The target is an RNA polymerase sigma-70 factor of the ECF subfamily, from Balneolaceae.

Target sequence: MPDRYISQVLEGDKNAFRHIIRECQDGAFNLALSVLKDEHAAKDAVQRSFLKAYENLKSFKKESLFKTWFHRIVVNEAYQMMRKRGPEDRFKPDGLTNLTSDVNRTSKKINHDHKMFYINETLDRMKPDESLSLKLFYLDEYSINEMVEVTGWSTSKVKVTLHRARKSMKELMEGMFNLNPEELYS

Starting minibinder sequence: MSPFERWLRARRRAEGYDDDDLDAIPEDDRDILAVIYELLRGYARRLARRDPRYYYDPEENRLVRRR

Backbone model:
Amino acid sequence: MPDRYISQVLEGDKNAFRHIIRECQDGAFNLALSVLKDEHAAKDAVQRSFLKAYENLKSFKKESLFKTWFHRIVVNEAYQMMRKRGPEDRFKPDGLTNLTSDVNRTSKKINHDHKMFYINETLDRMKPDESLSLKLFYLDEYSINEMVEVTGWSTSKVKVTLHRARKSMKELMEGMFNLNPEELYS
Amino acid sequence: MSPFERWLRARRRAEGYDDDDLDAIPEDDRDILAVIYELLRGYARRLARRDPRYYYDPEENRLVRRR
Repeated sequence: MPDRYISQVLEGDKNAFRHIIRECQDGAFNLALSVLKDEHAAKDAVQRSFLKAYENLKSFKKESLFKTWFHRIVVNEAYQMMRKRGPEDRFKPDGLTNLTSDVNRTSKKINHDHKMFYINETLDRMKPDESLSLKLFYLDEYSINEMVEVTGWSTSKVKVTLHRARKSMKELMEGMFNLNPEELYS
Repeated sequence: MSPFERWLRARRRAEGYDDDDLDAIPEDDRDILAVIYELLRGYARRLARRDPRYYYDPEENRLVRRR
């Protein structure tokens, strides 16, 4: 993020904020989606996040990258929206819904589009904390300390959540889709 | 060293593993990380379709800013 756009907005050029939106919107959407599991809700969370960032831009102290500061706002908005939806209804930990029989019937040969389908279905079924941790650490390539800053979690919680997220991904791929990671990668 | 191996070592180092640990990566960890690496390919391709400033490099499995 070029510092000039932030400076321009602070000096009164409100139109410069469009450049910040253009640079940040796709990354913000991916993070909000990891928590909310719903594209419409994720877009709403991102829009609210940009408004809040604009309103609080003078409070940005440049002690961290703007991206890191802004992603904290996005994560907070996404969790606030998730809490308003009530109890956990997107993930059912028991195995009563058996997707494996339908998947096994449809394909013995996995190409790239099929791999991406299974990966995306797995992410959608993961707990919000776990899918968020994977995206922050592996997609955004944050350090552990930066993840602490973005999430507000302790260092211990960040590390534990990453460990659990990797295990959950493996278990979901193997248990629900009757696949193992080696078959998907090779 | 492959792009995947380079990425794998960088991510494990960021999680606090030292150089000795990086040489002895468990097979289970390696398999899961290969799946996550494939996830990166999917996200990079999706972003390249939506943003003309970028294209997807399949050899390095990453976005590249045009010019």

All structures and effects described here come from computational predictions evaluated at the interface, not from measurements.

## Variant 1: E38L and L47R

In the binder's second helix, E38L replaces a glutamate that only grazes the target's His112, Met116 and Ile119, and L47R replaces a leucine resting against the target's Asp26. The pair is expected to enhance affinity over the starting design, and this variant becomes the running best.

Leu38 meets the target's Tyr185, while Arg47 forms a salt bridge with Asp26. Either nonpolar contact or charge pairing could help, and this comparison cannot separate them.

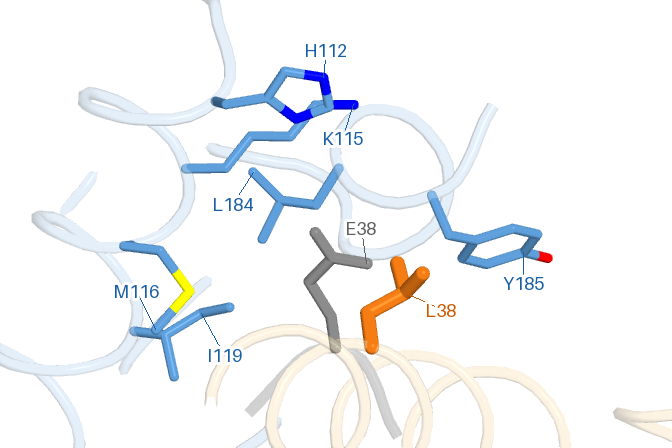
E38L is shown with the old side chain in gray, the new one in orange, and target residues, including His112, Met116, Ile119 and Tyr185, in blue. The close-ups each come from a single predicted structure, whose polar contacts are dashed; a bond that most other predictions lack is treated as absent in the text.

## Variant 2: L33M, R47K and R53L

L33M changes a leucine touching the target's Tyr138, and R47K changes the arginine paired with its Asp26. R53L replaces a loop arginine that pairs with the target's Glu23 while lying near the like-charged Arg22. Together they are expected to reduce affinity, so none is kept.

Met33 and Lys47 retain their partners, but Leu53 has no lasting contact. Losing the Glu23 salt bridge is a plausible cause, although the other edits may contribute.

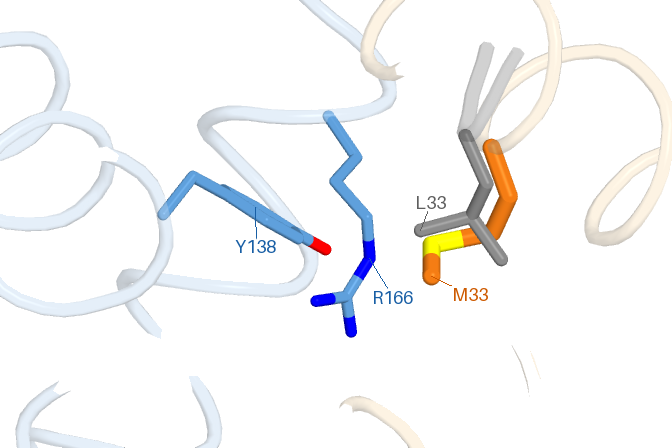
L33M is shown beside the target's Tyr138 and Arg166.

## Variant 3: L40K

The binder's Leu40, in the second helix, lies against the target's Tyr138 and Leu139. L40K is expected to enhance affinity and joins the running best.

Lys40 still touches Leu139 and adds a salt bridge with the target's Glu141. Lysine probably suits this spot because its hydrocarbon stem can cover a nonpolar surface while its charged tip reaches a neighboring acid.

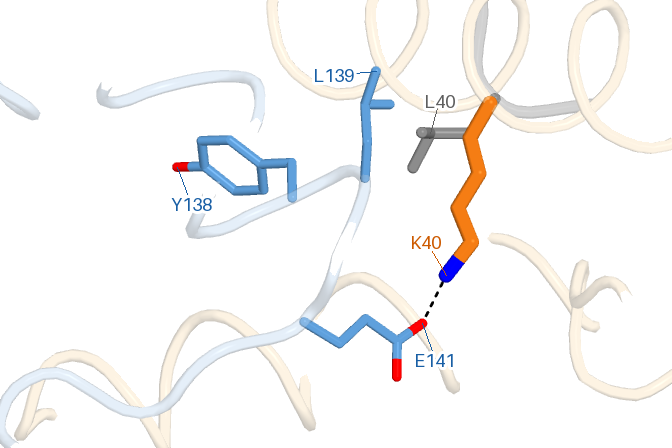
L40K is shown with the target's Tyr138, Leu139 and Glu141.

## Variant 4: R47L

R47L restores the original leucine in place of the arginine paired with the target's Asp26. Predicted affinity is essentially unchanged, and the running best keeps Arg47.

Leu47 still touches Asp26 without a salt bridge, so that charge pair seems to add little. This points to E38L as the more useful edit in variant 1, though the binder has since gained Lys40.

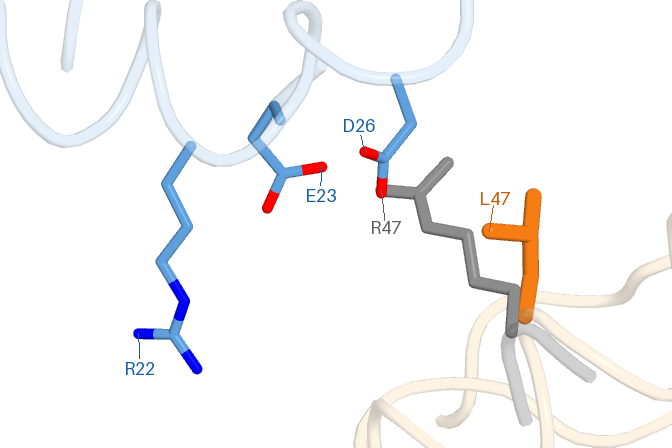
R47L is shown near the target's Arg22, Glu23 and Asp26.

## Variant 5: L39S

L39S replaces a second-helix leucine nestled among the target's Ile119, Leu123 and Leu139. This edit is expected to reduce affinity sharply and is dropped.

Ser39 only brushes the target's Met116 and Ile119. A small polar side chain probably leaves this hydrophobic patch unfilled. Farther away, the binder's Arg50 also loses its salt bridge with the target's Asp26.

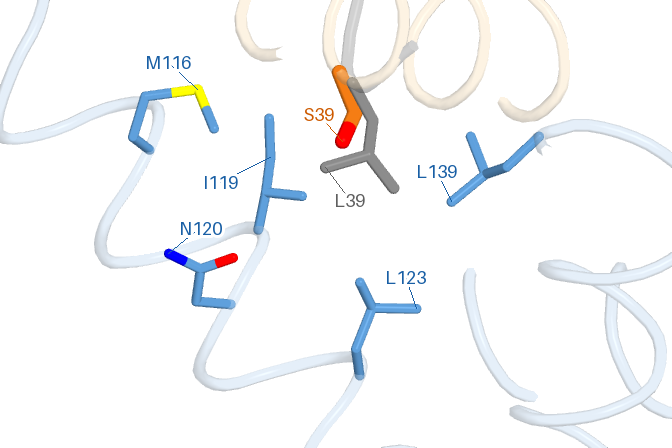
L39S is shown among the target's Met116, Ile119, Asn120, Leu123 and Leu139.

## Variant 6: D31M, A34R and G42N

Along the second helix, D31M removes an acid near the target's Glu182, A34R replaces an alanine touching its Tyr185, and G42N replaces a glycine with no steady partner. The combination is expected to enhance affinity, and all three edits are carried forward.

Met31 lies against the target's Pro181, Glu182 and Tyr185, Arg34 stays on Tyr185, and Asn42 reaches the target's Met116. The binder's Lys40 also gains a hydrogen bond to the target backbone at Tyr138. Less charge repulsion and broader contact may both help, but no single edit can take the credit.

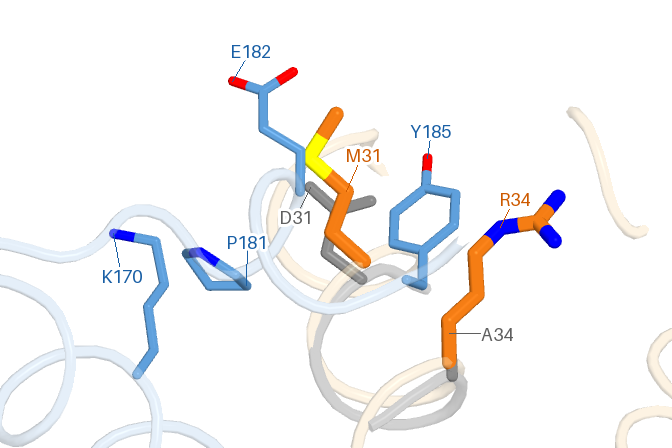
D31M and A34R are shown with the target's Lys170, Pro181, Glu182 and Tyr185.

## Variant 7: R62Y

Arg62, on the binder's second strand, forms a salt bridge with the target's Glu141. R62Y is expected to reduce affinity greatly, so the arginine stays.

Tyr62 finds no stable partner, and the binder's Lys40 loses its hydrogen bonds to the target backbone at Tyr138 and Leu139. Arg62 may therefore both complement Glu141 and steady the polar network around it.

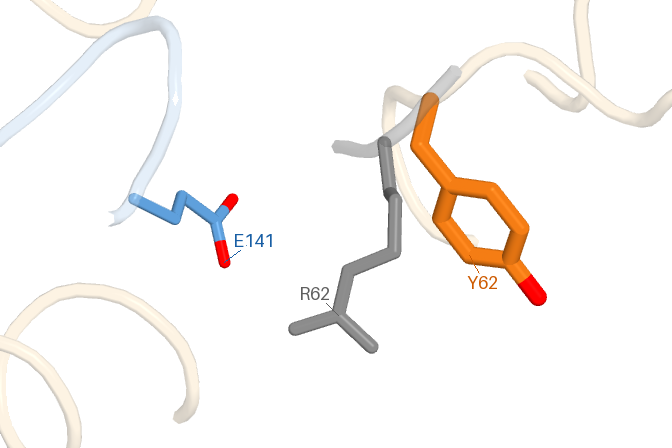
R62Y is shown beside the target's Glu141.

## Variant 8: V35E, I36V and Y54S

In the second helix, V35E replaces a valine touching the target's Ile119, Met173 and Pro181, and I36V shortens an isoleucine touching its Tyr138 and Met169. Y54S replaces a first-strand tyrosine hydrogen-bonded to the target's Glu23. The expected effect is reduced affinity, and the running best stands.

Glu35 keeps only Ile119, Val36 retains its partners, and Ser54 loses the hydrogen bond. A charge in the nonpolar surroundings of position 35 is probably costly, though its effect is not isolated.

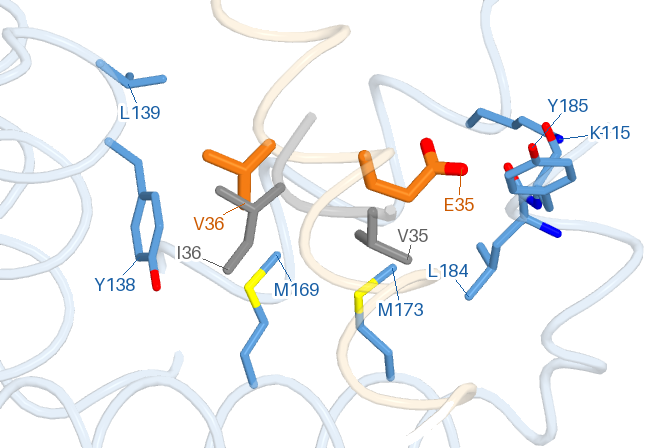
V35E and I36V are shown with target residues including Tyr138, Met169 and Met173.

## Variant 9: W7G

W7G removes a first-helix tryptophan that leans on the target's Tyr138. A large reduction in affinity is expected, and Trp7 is retained.

Gly7 makes no sustained contact, and contacts shift around the binder's Met31, Ile32 and Val35. Losing the broad aromatic surface is a likely cause, and glycine's flexibility may also destabilize the helix.

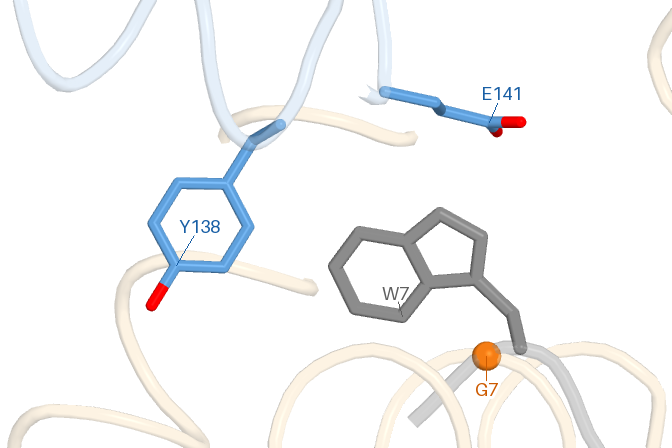
W7G is shown with the target's Tyr138 and Glu141.

## Variant 10: R11L, R53D and R65E

R11L replaces a first-helix arginine that hydrogen-bonds to the target backbone at Phe137 and touches Phe137, Tyr138 and Glu141. R53D and R65E reverse the charges of loop and second-strand arginines paired with the target's Glu23. These edits are expected to reduce affinity and are set aside.

Leu11 keeps the aromatic contacts but loses the hydrogen bond. Asp53 now sits near the like-charged Glu23, and Glu65 scarcely reaches the target's Met1. Exchanging attraction for repulsion probably hurts, as may the missing backbone bond.

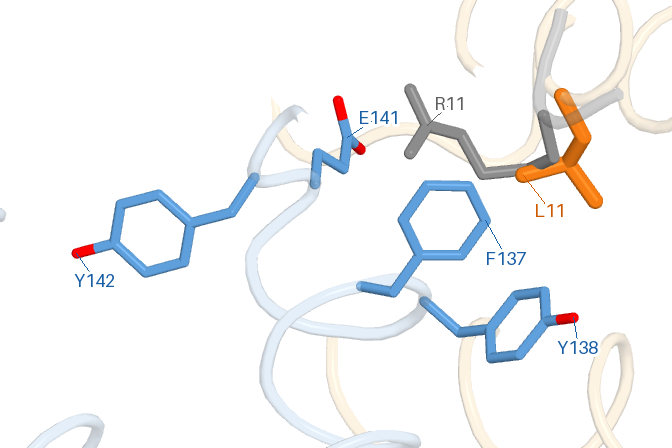
R11L is shown with the target's Phe137, Tyr138, Glu141 and Tyr142.

## Variant 11: D51E

D51E lengthens a binder loop aspartate that has no regular contact with the target. It is expected to reduce affinity substantially and is not adopted.

Glu51 also lacks a partner, so its own contacts do not explain the result. Elsewhere, the binder's Lys40 loses its hydrogen bonds to the target backbone, and Arg53 loses its salt bridge with the target's Glu23. The loop may influence how the whole binder sits.

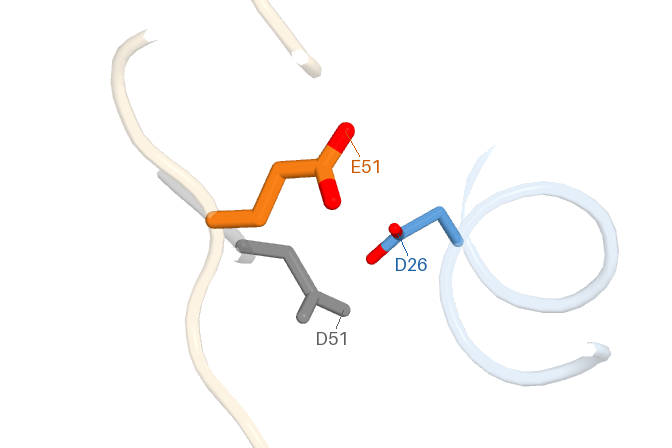
D51E is shown near the target's Asp26, with the old binder laid onto the new pose.

## Variant 12: I32Y

The binder's Ile32, in the second helix, rests against the target's Met169 and Lys170. With I32Y, affinity is expected to be reduced, so isoleucine remains.

Tyr32 touches the target's Lys170, Met173, Glu174 and Pro181 and hydrogen-bonds to Glu174. However, it leaves Met169, and Lys40 loses its bond to the target backbone at Tyr138. The larger ring may disturb the helix's fit even as it reaches more neighbors.

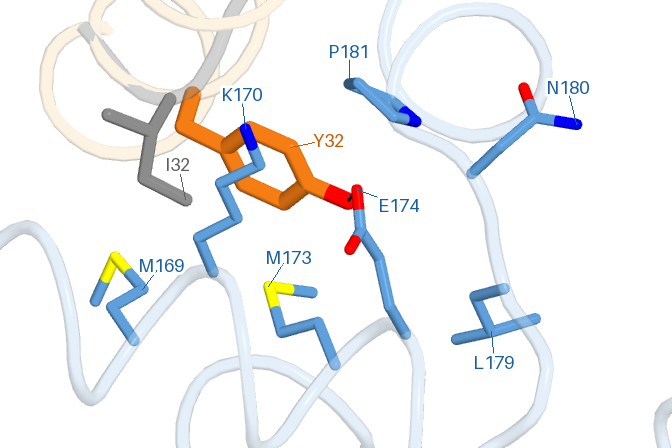
I32Y is shown with target residues including Met169, Lys170, Met173, Glu174 and Pro181.

## Variant 13: W7F, L33V and K40F

W7F and L33V shrink side chains touching the target's Tyr138. K40F replaces the lysine that pairs with the target's Glu141 and bonds to its backbone at Tyr138 and Leu139. This set is expected to reduce affinity markedly, leaving the running best unchanged.

Phe7 and Val33 still meet Tyr138. Phe40 touches Leu139 but cannot make lysine's polar bonds. That loss probably matters, though the smaller side chains may share responsibility.

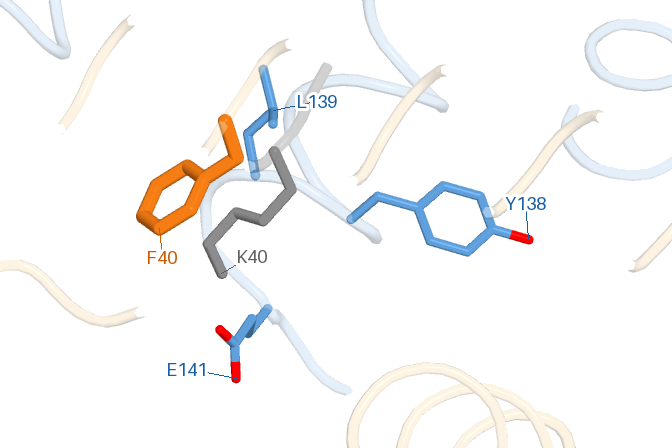
K40F is shown with the target's Tyr138, Leu139 and Glu141.

## Variant 14: R34K

R34K swaps one basic residue for another where the second helix touches the target's Tyr185. Little change in affinity is expected, and Arg34 stays.

Lys34 has no persistent target contact, which suggests that arginine's contact with Tyr185 contributes little.

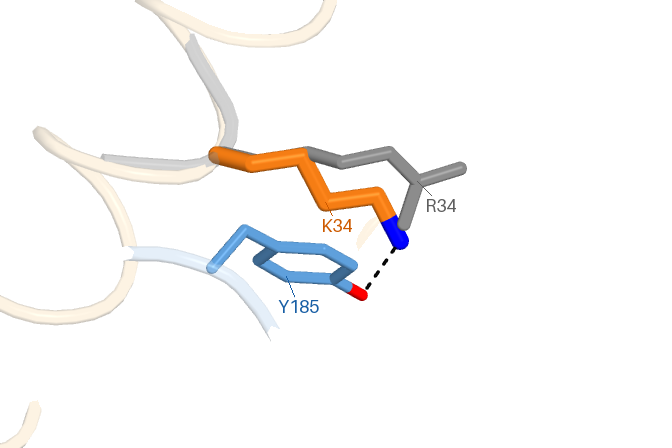
R34K is shown beside the target's Tyr185.

## Variant 15: K40N

K40N puts a shorter, neutral residue in place of the lysine linked to the target's Tyr138, Leu139 and Glu141. The edit is expected to reduce affinity, and the running best keeps Lys40.

Asn40 still touches Leu139 and bonds to the Tyr138 backbone, but loses the Leu139 backbone bond and the Glu141 salt bridge. Set beside leucine and phenylalanine at this position, it suggests that reach and positive charge both matter.

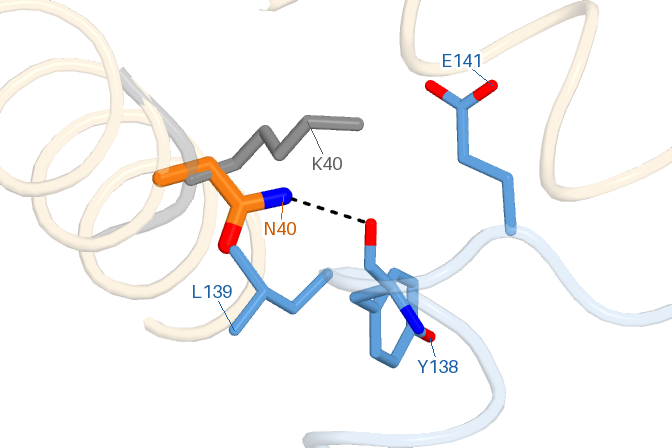
K40N is shown with the target's Tyr138, Leu139 and Glu141.

## Variant 16: L22I and V64R

L22I, in a binder loop, and V64R, on the second strand, alter residues with no steady target partners. Affinity is expected to stay about level, and neither edit is kept.

The new side chains do not engage the target either, which probably explains why they are tolerated.

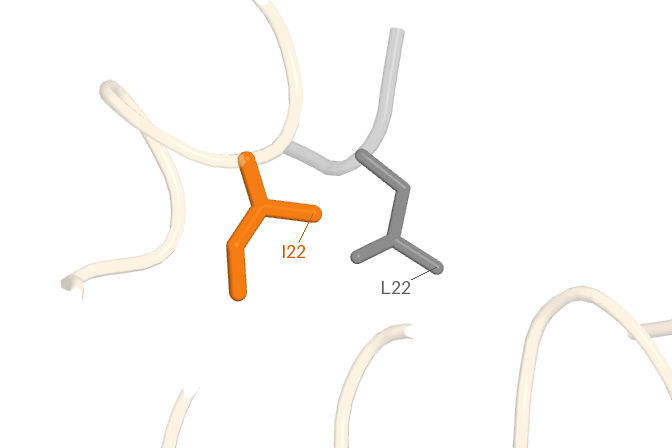
L22I is shown with no target residue close enough to be drawn.

## Variant 17: R11W and R65K

R11W replaces the arginine bonded to the target backbone at Phe137. R65K replaces one that touches the target's Pro2 and pairs with its Glu23. The two edits are expected to reduce affinity and are left behind.

Trp11 lies against the target's Phe137 and Tyr138 and hydrogen-bonds to Tyr138, but the Phe137 backbone bond is gone. Lys65 keeps the salt bridge while losing Pro2. As in variant 10, the backbone bond may matter, but neither variant changes position 11 alone.

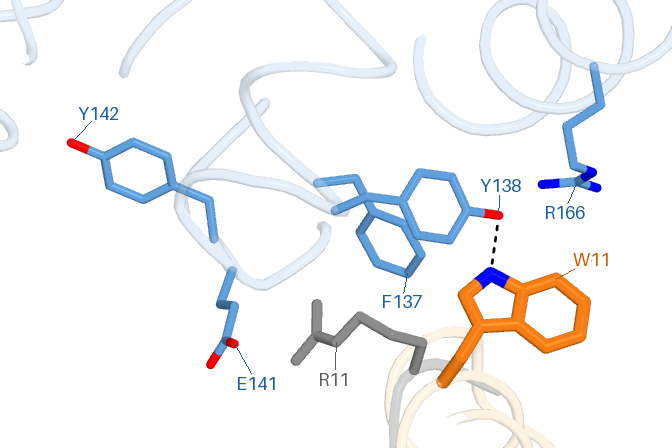
R11W is shown with the target's Phe137, Tyr138, Glu141, Tyr142 and Arg166.

## Variant 18: R11N, N42V and D51Y

R11N shortens the residue bonded to the target's Phe137, N42V replaces the asparagine touching its Met116, and D51Y changes the loop aspartate that lacks a target partner. The trio is expected to reduce affinity severely and is discarded.

The prediction gives no reliable placement of the binder, so new contacts cannot be assigned. Earlier variants cast suspicion on positions 11 and 51, but the cause remains unresolved.

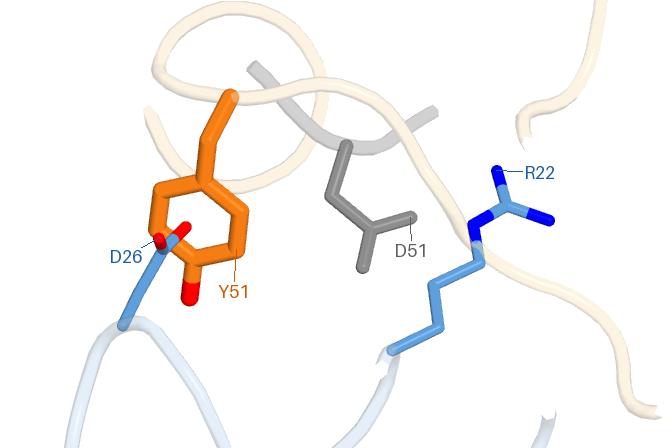
D51Y is shown near the target's Arg22 and Asp26, with the variant laid onto the earlier design's pose.

## What the predictions favor

The overall best is variant 6, which carries D31M, A34R, E38L, L40K, G42N and L47R. Together these edits are expected to enhance affinity greatly over the start, and the interface is predicted with confidence.

Final sequence: MSPFERWLRARRRAEGYDDDDLDAIPEDDRMILRVIYLLKRNYARRRARRDPRYYYDPEENRLVRRR

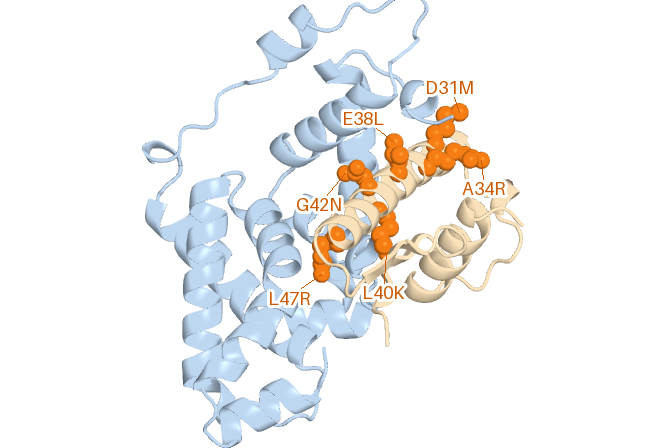
The final complex is shown with the target in pale blue, the binder in pale orange, and side chains that differ from the start as orange spheres.

The predictions favor a closely fitted nonpolar center. The clearest needs are leucine at binder position 39, against the target's Ile119, Leu123 and Leu139, and a large side chain such as tryptophan at position 7, against its Tyr138. The binder's Met31, Ile32, Leu33, Val35, Ile36 and Leu38 extend this surface.

Around that center, they favor long, positively charged side chains facing target acids. The strongest evidence is for Lys40 and Arg62 at the target's Glu141, with Lys40 also bonding to the target backbone. Support for Arg53 and Arg65 at the target's Glu23, and for Arg11 at its Phe137 backbone, comes only from combined edits. Binder positions 34 and 47 appear more forgiving.

The changes to avoid are stripping down the binder's Trp7 or Leu39, enlarging Ile32 to tyrosine, and removing the positive charge at 40 or 62. Acids at binder positions 31, 35, 53 and 65 also look unfavorable, with less certainty. Finally, the predictions favor keeping the binder's Asp51, where even glutamate is expected to reduce affinity greatly despite the lack of a steady target contact.